# Reading a minibinder interface on an acetyltransferase-related protein

The target is a putative histone acetyltransferase-related protein from Hyphomicrobiales, possibly a single domain of it. Its binding site combines helical surfaces with neighboring loops and strands.

Target sequence: MSVLLGADDQLLGFYAVNAHSVDYAELPKKYARTRPSHSSIPAAFISMIGVDQRFQGNGLGGILLVDALKKLARASETLGIAVVLMDVLDCGNEEATKRRLALYTGYGFSKLENAPLRLFLPIQDARALLI

Starting minibinder, 87 residues: SLEKLAELGRVGAAMRALARRTPEPDDATIARMEGYFSRAQALFAELRNDPALSDADQQEVRRLFFTGFSIQADFDKSYLEVKAANN

Co-folded model of the target and the binder:
Amino acid sequence: MSVLLGADDQLLGFYAVNAHSVDYAELPKKYARTRPSHSSIPAAFISMIGVDQRFQGNGLGGILLVDALKKLARASETLGIAVVLMDVLDCGNEEATKRRLALYTGYGFSKLENAPLRLFLPIQDARALLI
Amino acid sequence: SLEKLAELGRVGAAMRALARRTPEPDDATIARMEGYFSRAQALFAELRNDPALSDADQQEVRRLFFTGFSIQADFDKSYLEVKAANN
Repeated sequence: MSVLLGADDQLLGFYAVNAHSVDYAELPKKYARTRPSHSSIPAAFISMIGVDQRFQGNGLGGILLVDALKKLARASETLGIAVVLMDVLDCGNEEATKRRLALYTGYGFSKLENAPLRLFLPIQDARALLI
Repeated sequence: SLEKLAELGRVGAAMRALARRTPEPDDATIARMEGYFSRAQALFAELRNDPALSDADQQEVRRLFFTGFSIQADFDKSYLEVKAANN
């Protein structure tokens, strides 16, 4: 787990990452241009990302997401990570779910074919953050 | 189109230049940076699945956008930390 602290060690937000895999067939065809075999693609999962309610709307979600993606991009230099995954939780508030989807798709994530609340980013896009 | 791709590159360069020269931005500078990034997001949305772009140009769209996104995130971190220290 990684935390973002402000002045006086105030907790502003957090994220967590885990190892995962995804079936090749779950990706949209334009992101899986090779012929699919029945193999899993190694993935990393951003399992949690949260911003303190009092500080929402100040770009902290983007700071946390970039930090997580940079960490995963660096790890991909020694680990077989092909995509980054994350879930948008459907907590019964359609407007909140829609806003979270728009936030992450605005940062370049795309929906999986058979799981529209699960998003992915090819690792080469995350590597662009490292310059 | 290629004109919008070129604009995305110019917006990223403008964001980079603004961030480099502004270690302690005022509210007007923060608004300008947010405006550049908002334009970058709009260009990205139009370009990312544009069937008129080649595969290479579509990859360049993503590269330019994620460079701009990294710049915005570093800029937001910088000015938020400064504001917290002044309170």

Every structure here is predicted, and each verdict on binding comes from scoring those models rather than from measurement.

The binder's helix 3 lies across target I63, V66 and L129, while helix 2 meets the target segment from T105 to S110. Each mutant is made from the incumbent, the best design so far, and compared with it.

## Helix 3 and the target's helical face

The binder mutation F66V scores below the starting design. F66, in helix 3, rests against target Y107, G108, L121 and D125, whereas the valine mutant cannot be placed reliably. Valine probably fills too little of the ring's space.

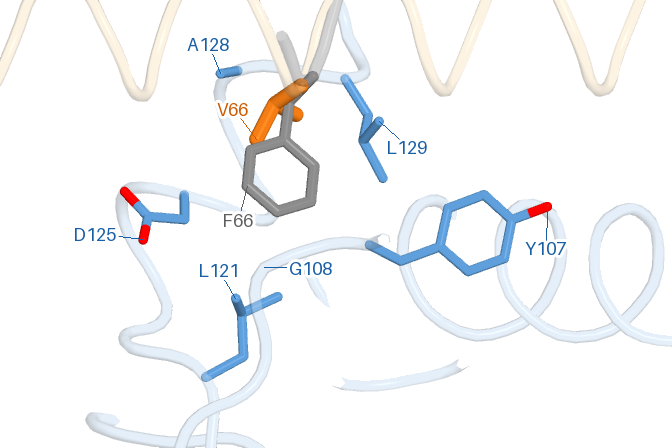
F66V beside target Y107, G108, L121 and D125, with the old side chain gray, the new one orange and target residues blue. Throughout, dashed lines are the polar contacts of just the one model drawn; some don't hold up in repeat predictions, and the text doesn't count them.

K77R scores far above the starting design and becomes the incumbent. The lysine lies against target I63, while arginine forms a salt bridge with target D67, perhaps helped by its longer reach and broad charged group. Elsewhere, binder R62 gains a hydrogen bond to the target G108 backbone, binder S70 gains one to target K70, and binder F69 meets target L129.

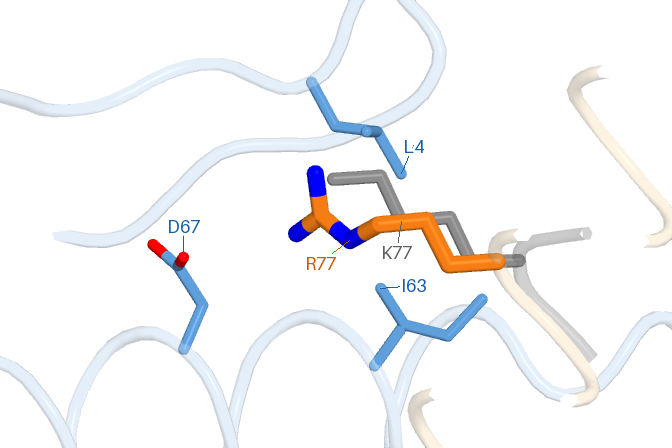
K77R near target L4, I63 and D67.

For D74N with R77G, the predicted effect is strongly negative. The pair removes the charges that bridge to target K70 and D67, respectively, and no dependable binding mode emerges. Glycine may also loosen helix 3, though this mutant alone cannot separate the causes.

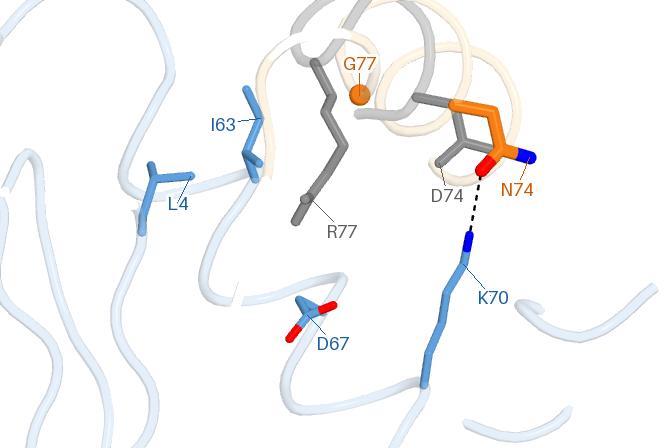
D74N and R77G with target L4, I63, D67 and K70.

Together, F66G and F69W are predicted to destabilize the complex greatly. The incumbent's two rings cover a largely nonpolar target surface that includes L65, V66, Y107, L121 and L129. The mutant's placement is uncertain, but glycine could leave a hollow while tryptophan crowds its neighbors.

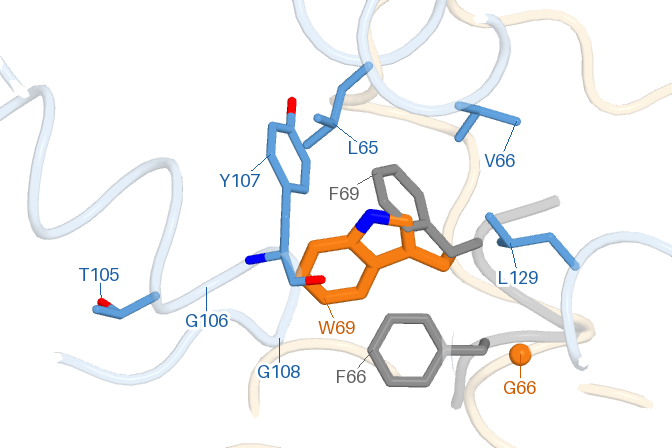
F66G and F69W overlaid on the incumbent's pose, near target L65, V66, Y107 and L129.

D74N alone scores about level with the incumbent and is not kept. The salt bridge to target K70 fades to a glancing contact, so it appears dispensable. This points to R77G as the likely main cost in the earlier pair.

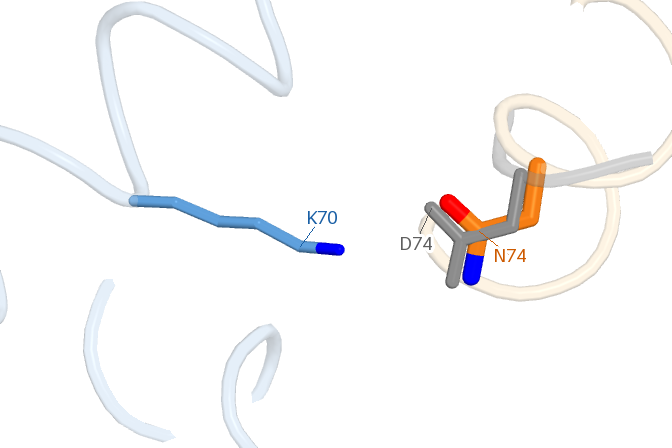
D74N opposite target K70.

R77K with A84G has a negative predicted effect. The restored lysine loses the bridge to target D67 and only brushes target I63, while binder position 84 grazes target A7 with either residue. Losing arginine is the likelier cause, given the K77R result, although A84G may contribute.

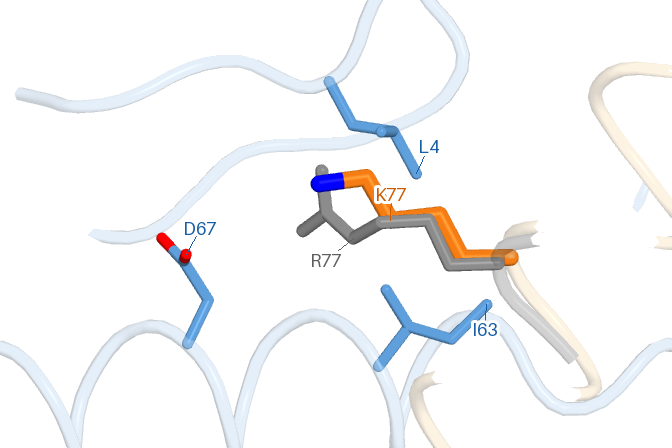
R77K beside target L4, I63 and D67.

## Helices 2 and 3 around target Y107 and V66

R48L, in helix 2, is predicted to destabilize the complex. The arginine hydrogen-bonds to target S110 and to the backbone of target T105, G108 and F109. Leucine's side chain cannot donate hydrogen bonds and makes only faint contact with target K30, which plausibly explains the loss.

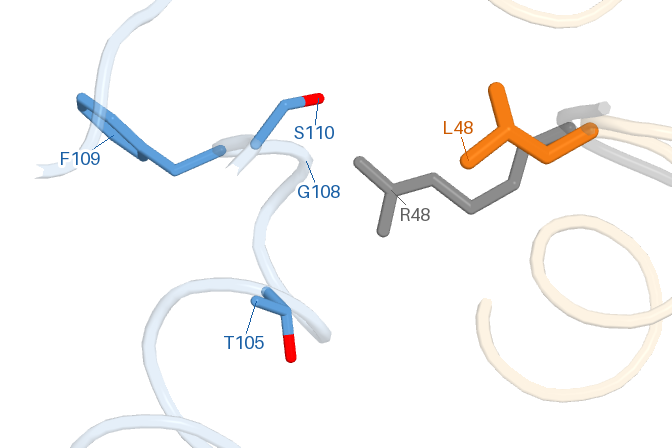
R48L with target T105, G108, F109 and S110.

The mutant carrying F66V and F69I scores far below the incumbent. Binder position 66 gives up target G108, L121 and D125, touching A128 and L129; position 69 keeps target Y107 and L129 but loses G62, L65 and V66. Binder Q72 gains a hydrogen bond to target Y107, while binder S70 loses its bond to target K70. Hydrophobicity alone seems insufficient without the reach of the rings.

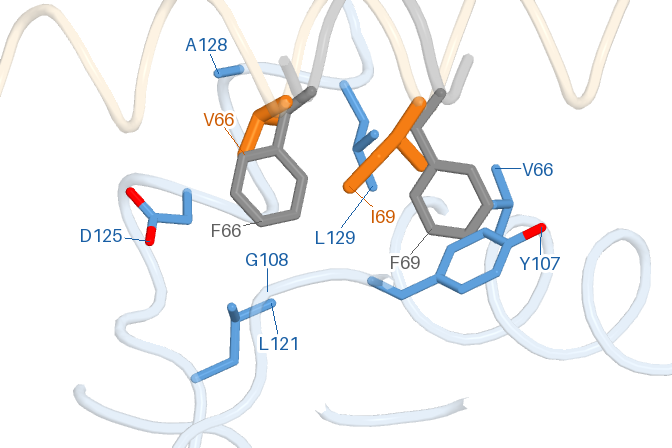
F66V and F69I among target V66, Y107, L121, A128 and L129.

The predicted effect of A73E is strongly negative. Alanine's methyl group sits against target V66, and with glutamate the model finds no convincing arrangement. A larger, charged side chain probably fits poorly in this close, nonpolar contact.

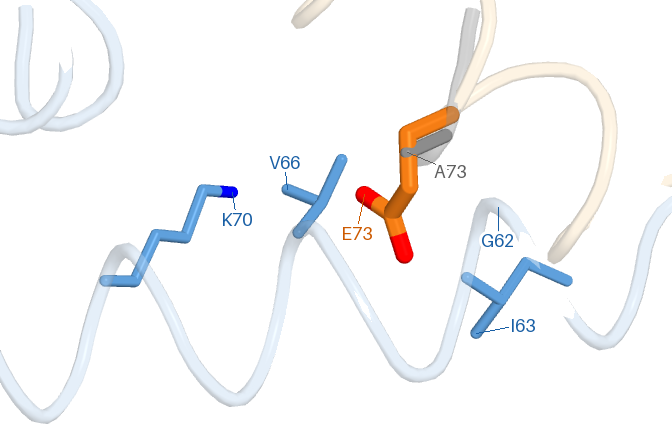
A73E facing target G62, I63, V66 and K70.

Combining F37A and L80A is predicted to destabilize the complex severely. In the incumbent, F37 leans on target Y107 and L80 on target L60. Trimming both removes nonpolar surface at separate places and leaves the binding geometry unresolved, so neither mutation's share is known.

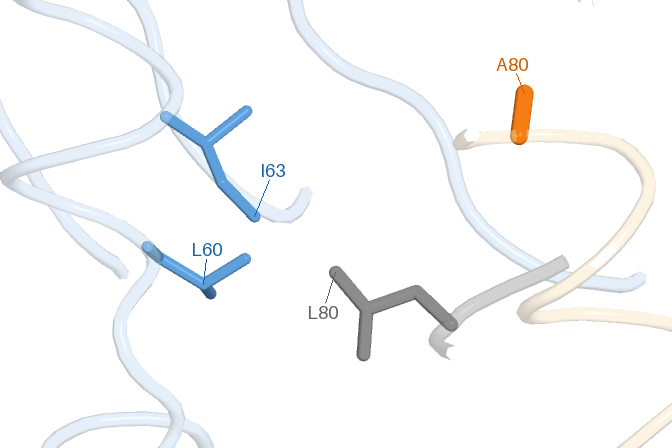
L80A superimposed on the incumbent's pose, beside target L60 and I63.

R62Y with F65Y scores far below the incumbent. Binder R62 forms a salt bridge with target D125 and a hydrogen bond to the target G108 backbone, while binder F65 contacts target Y107. No trustworthy model of the mutant complex results. The lost charge, an awkwardly buried hydroxyl, or both could be responsible.

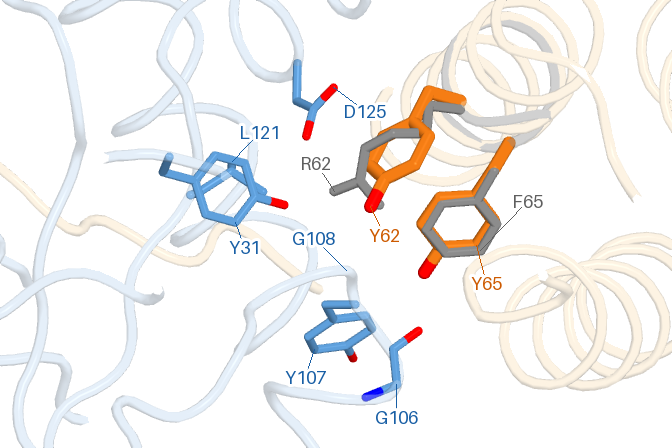
R62Y and F65Y laid onto the incumbent's pose, near target Y107, G108 and D125.

Pairing R48Y with A73I has a large negative predicted effect. The incumbent's contacts with the target T105 to S110 segment and with target V66 give way to an uncertain placement. Tyrosine is unlikely to reproduce arginine's hydrogen bonds, and isoleucine may be too bulky for alanine's space. Both readings agree with the earlier single mutants.

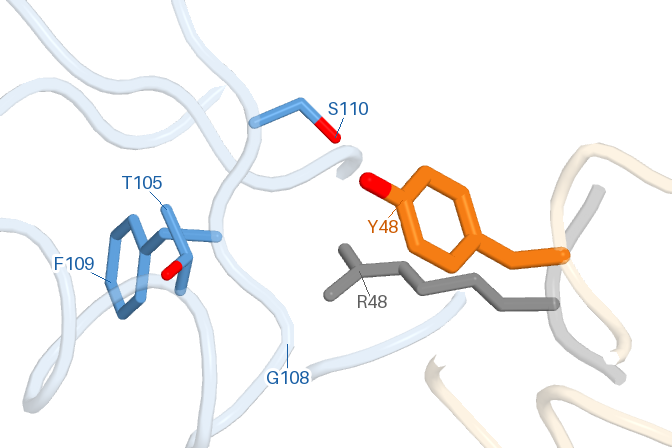
R48Y next to target T105, G108, F109 and S110.

F66R plus L80I is predicted to destabilize the complex substantially. Binder F66 normally touches target L121 and L129, among others, and binder L80 touches target L60; the mutant's contacts cannot be read reliably. A charge among leucines seems the harsher change, but isoleucine's different branching may also matter.

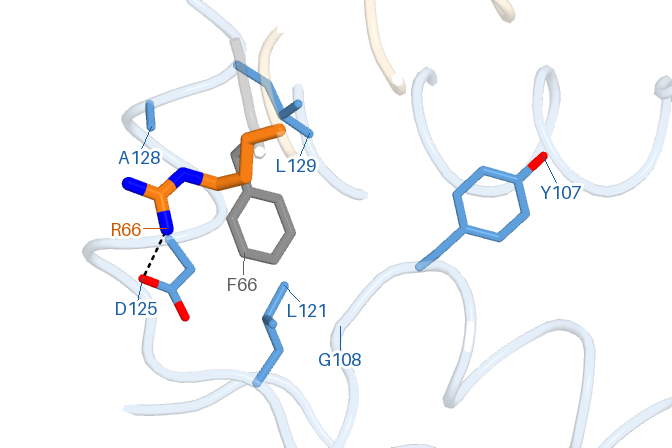
F66R with target G108, L121, D125 and L129.

## The periphery, the terminal strand and the central patch

E46A with A52S scores above the incumbent and replaces it. Neither position, one in helix 2 and one in the following loop, holds a steady target contact before or after, so local contacts do not explain the gain. Farther along the binder, V82 now meets target L12, and K83 lies against target L5 with a backbone hydrogen bond, while binder L80 leaves target L60. Both mutations carry forward alongside K77R, and neither can take individual credit.

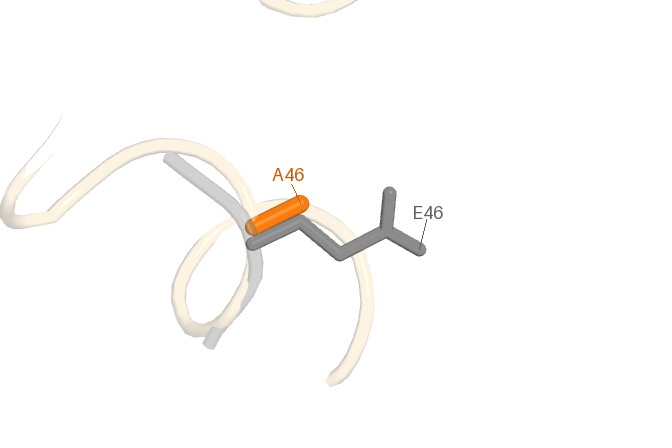
E46A, with no target residue near enough to be drawn.

The predicted effect of A85G is essentially neutral, and the incumbent stays. In the binder's terminal strand, both alanine and glycine make a backbone hydrogen bond with target V3. That bond needs no side chain, which probably explains the tolerance.

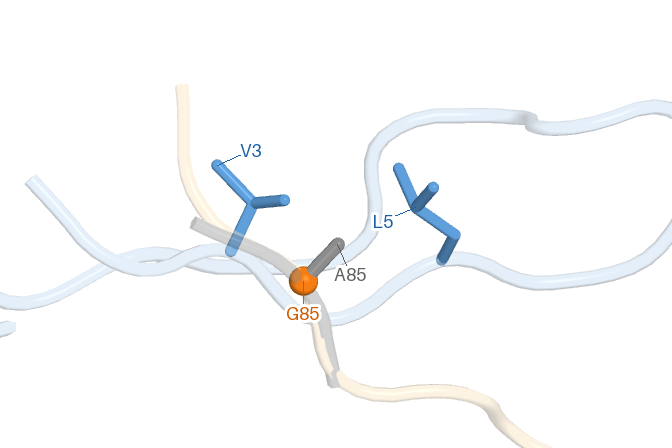
A85G alongside target V3 and L5.

With F69Y and E81H, the design scores below the incumbent. Tyrosine retains target V66, Y107 and L129 but loses G62 and L65. Binder position 81 only skims target L5 and G6, adding A7 as histidine. The extra hydroxyl may shift the ring from its nonpolar seat, though a cost from E81H cannot be excluded.

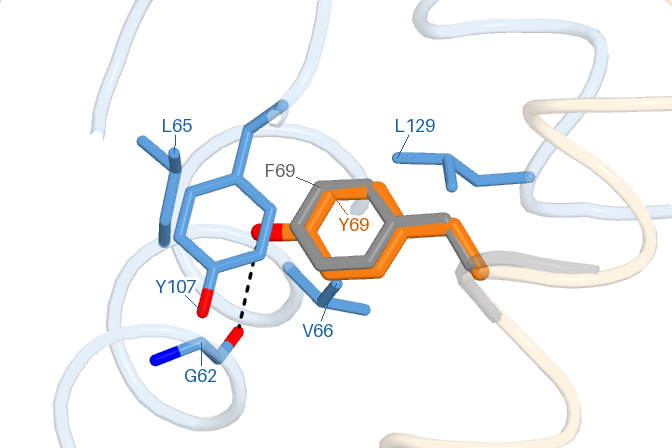
F69Y among target G62, L65, V66, Y107 and L129.

## The whole interface

The best design overall carries E46A, A52S and K77R. It scores far above the start, and its interface is predicted with confidence.

Final sequence: SLEKLAELGRVGAAMRALARRTPEPDDATIARMEGYFSRAQALFAALRNDPSLSDADQQEVRRLFFTGFSIQADFDRSYLEVKAANN

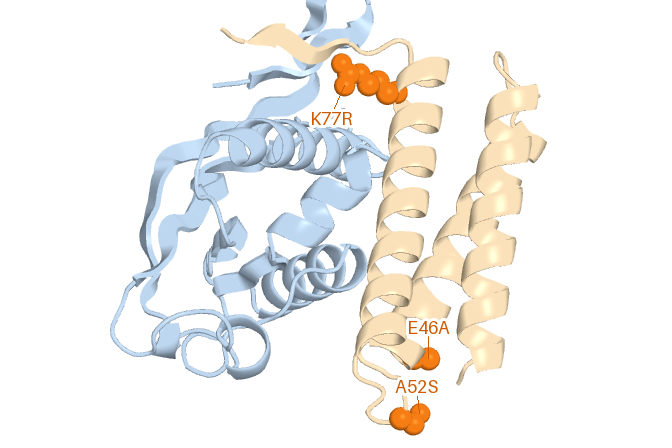
The final complex, with the target pale blue, the binder pale orange and side chains that differ from the start as orange spheres.

The predictions favor a nonpolar center on helix 3: phenylalanine at binder positions 66 and 69 to cover the target surface around V66, Y107, L121 and L129, and a small alanine at 73. Binder F37 and F65 also meet target Y107, though each is changed only in a double mutant.

Around that center, the models prefer arginine at binder position 77, facing target D67, and at 48, bonding to the target backbone around G108. Binder R62, paired with target D125, probably belongs with them. The terminal strand adds backbone bonds to target V3 and L5. The charge at binder position 74 and the methyl at 85 appear optional, and A46 with S52 is favored as a pair for unclear reasons.

On these predictions, the changes to avoid are shrinking the central rings or making them polar, putting bulk or charge at position 73, and replacing the interface arginines.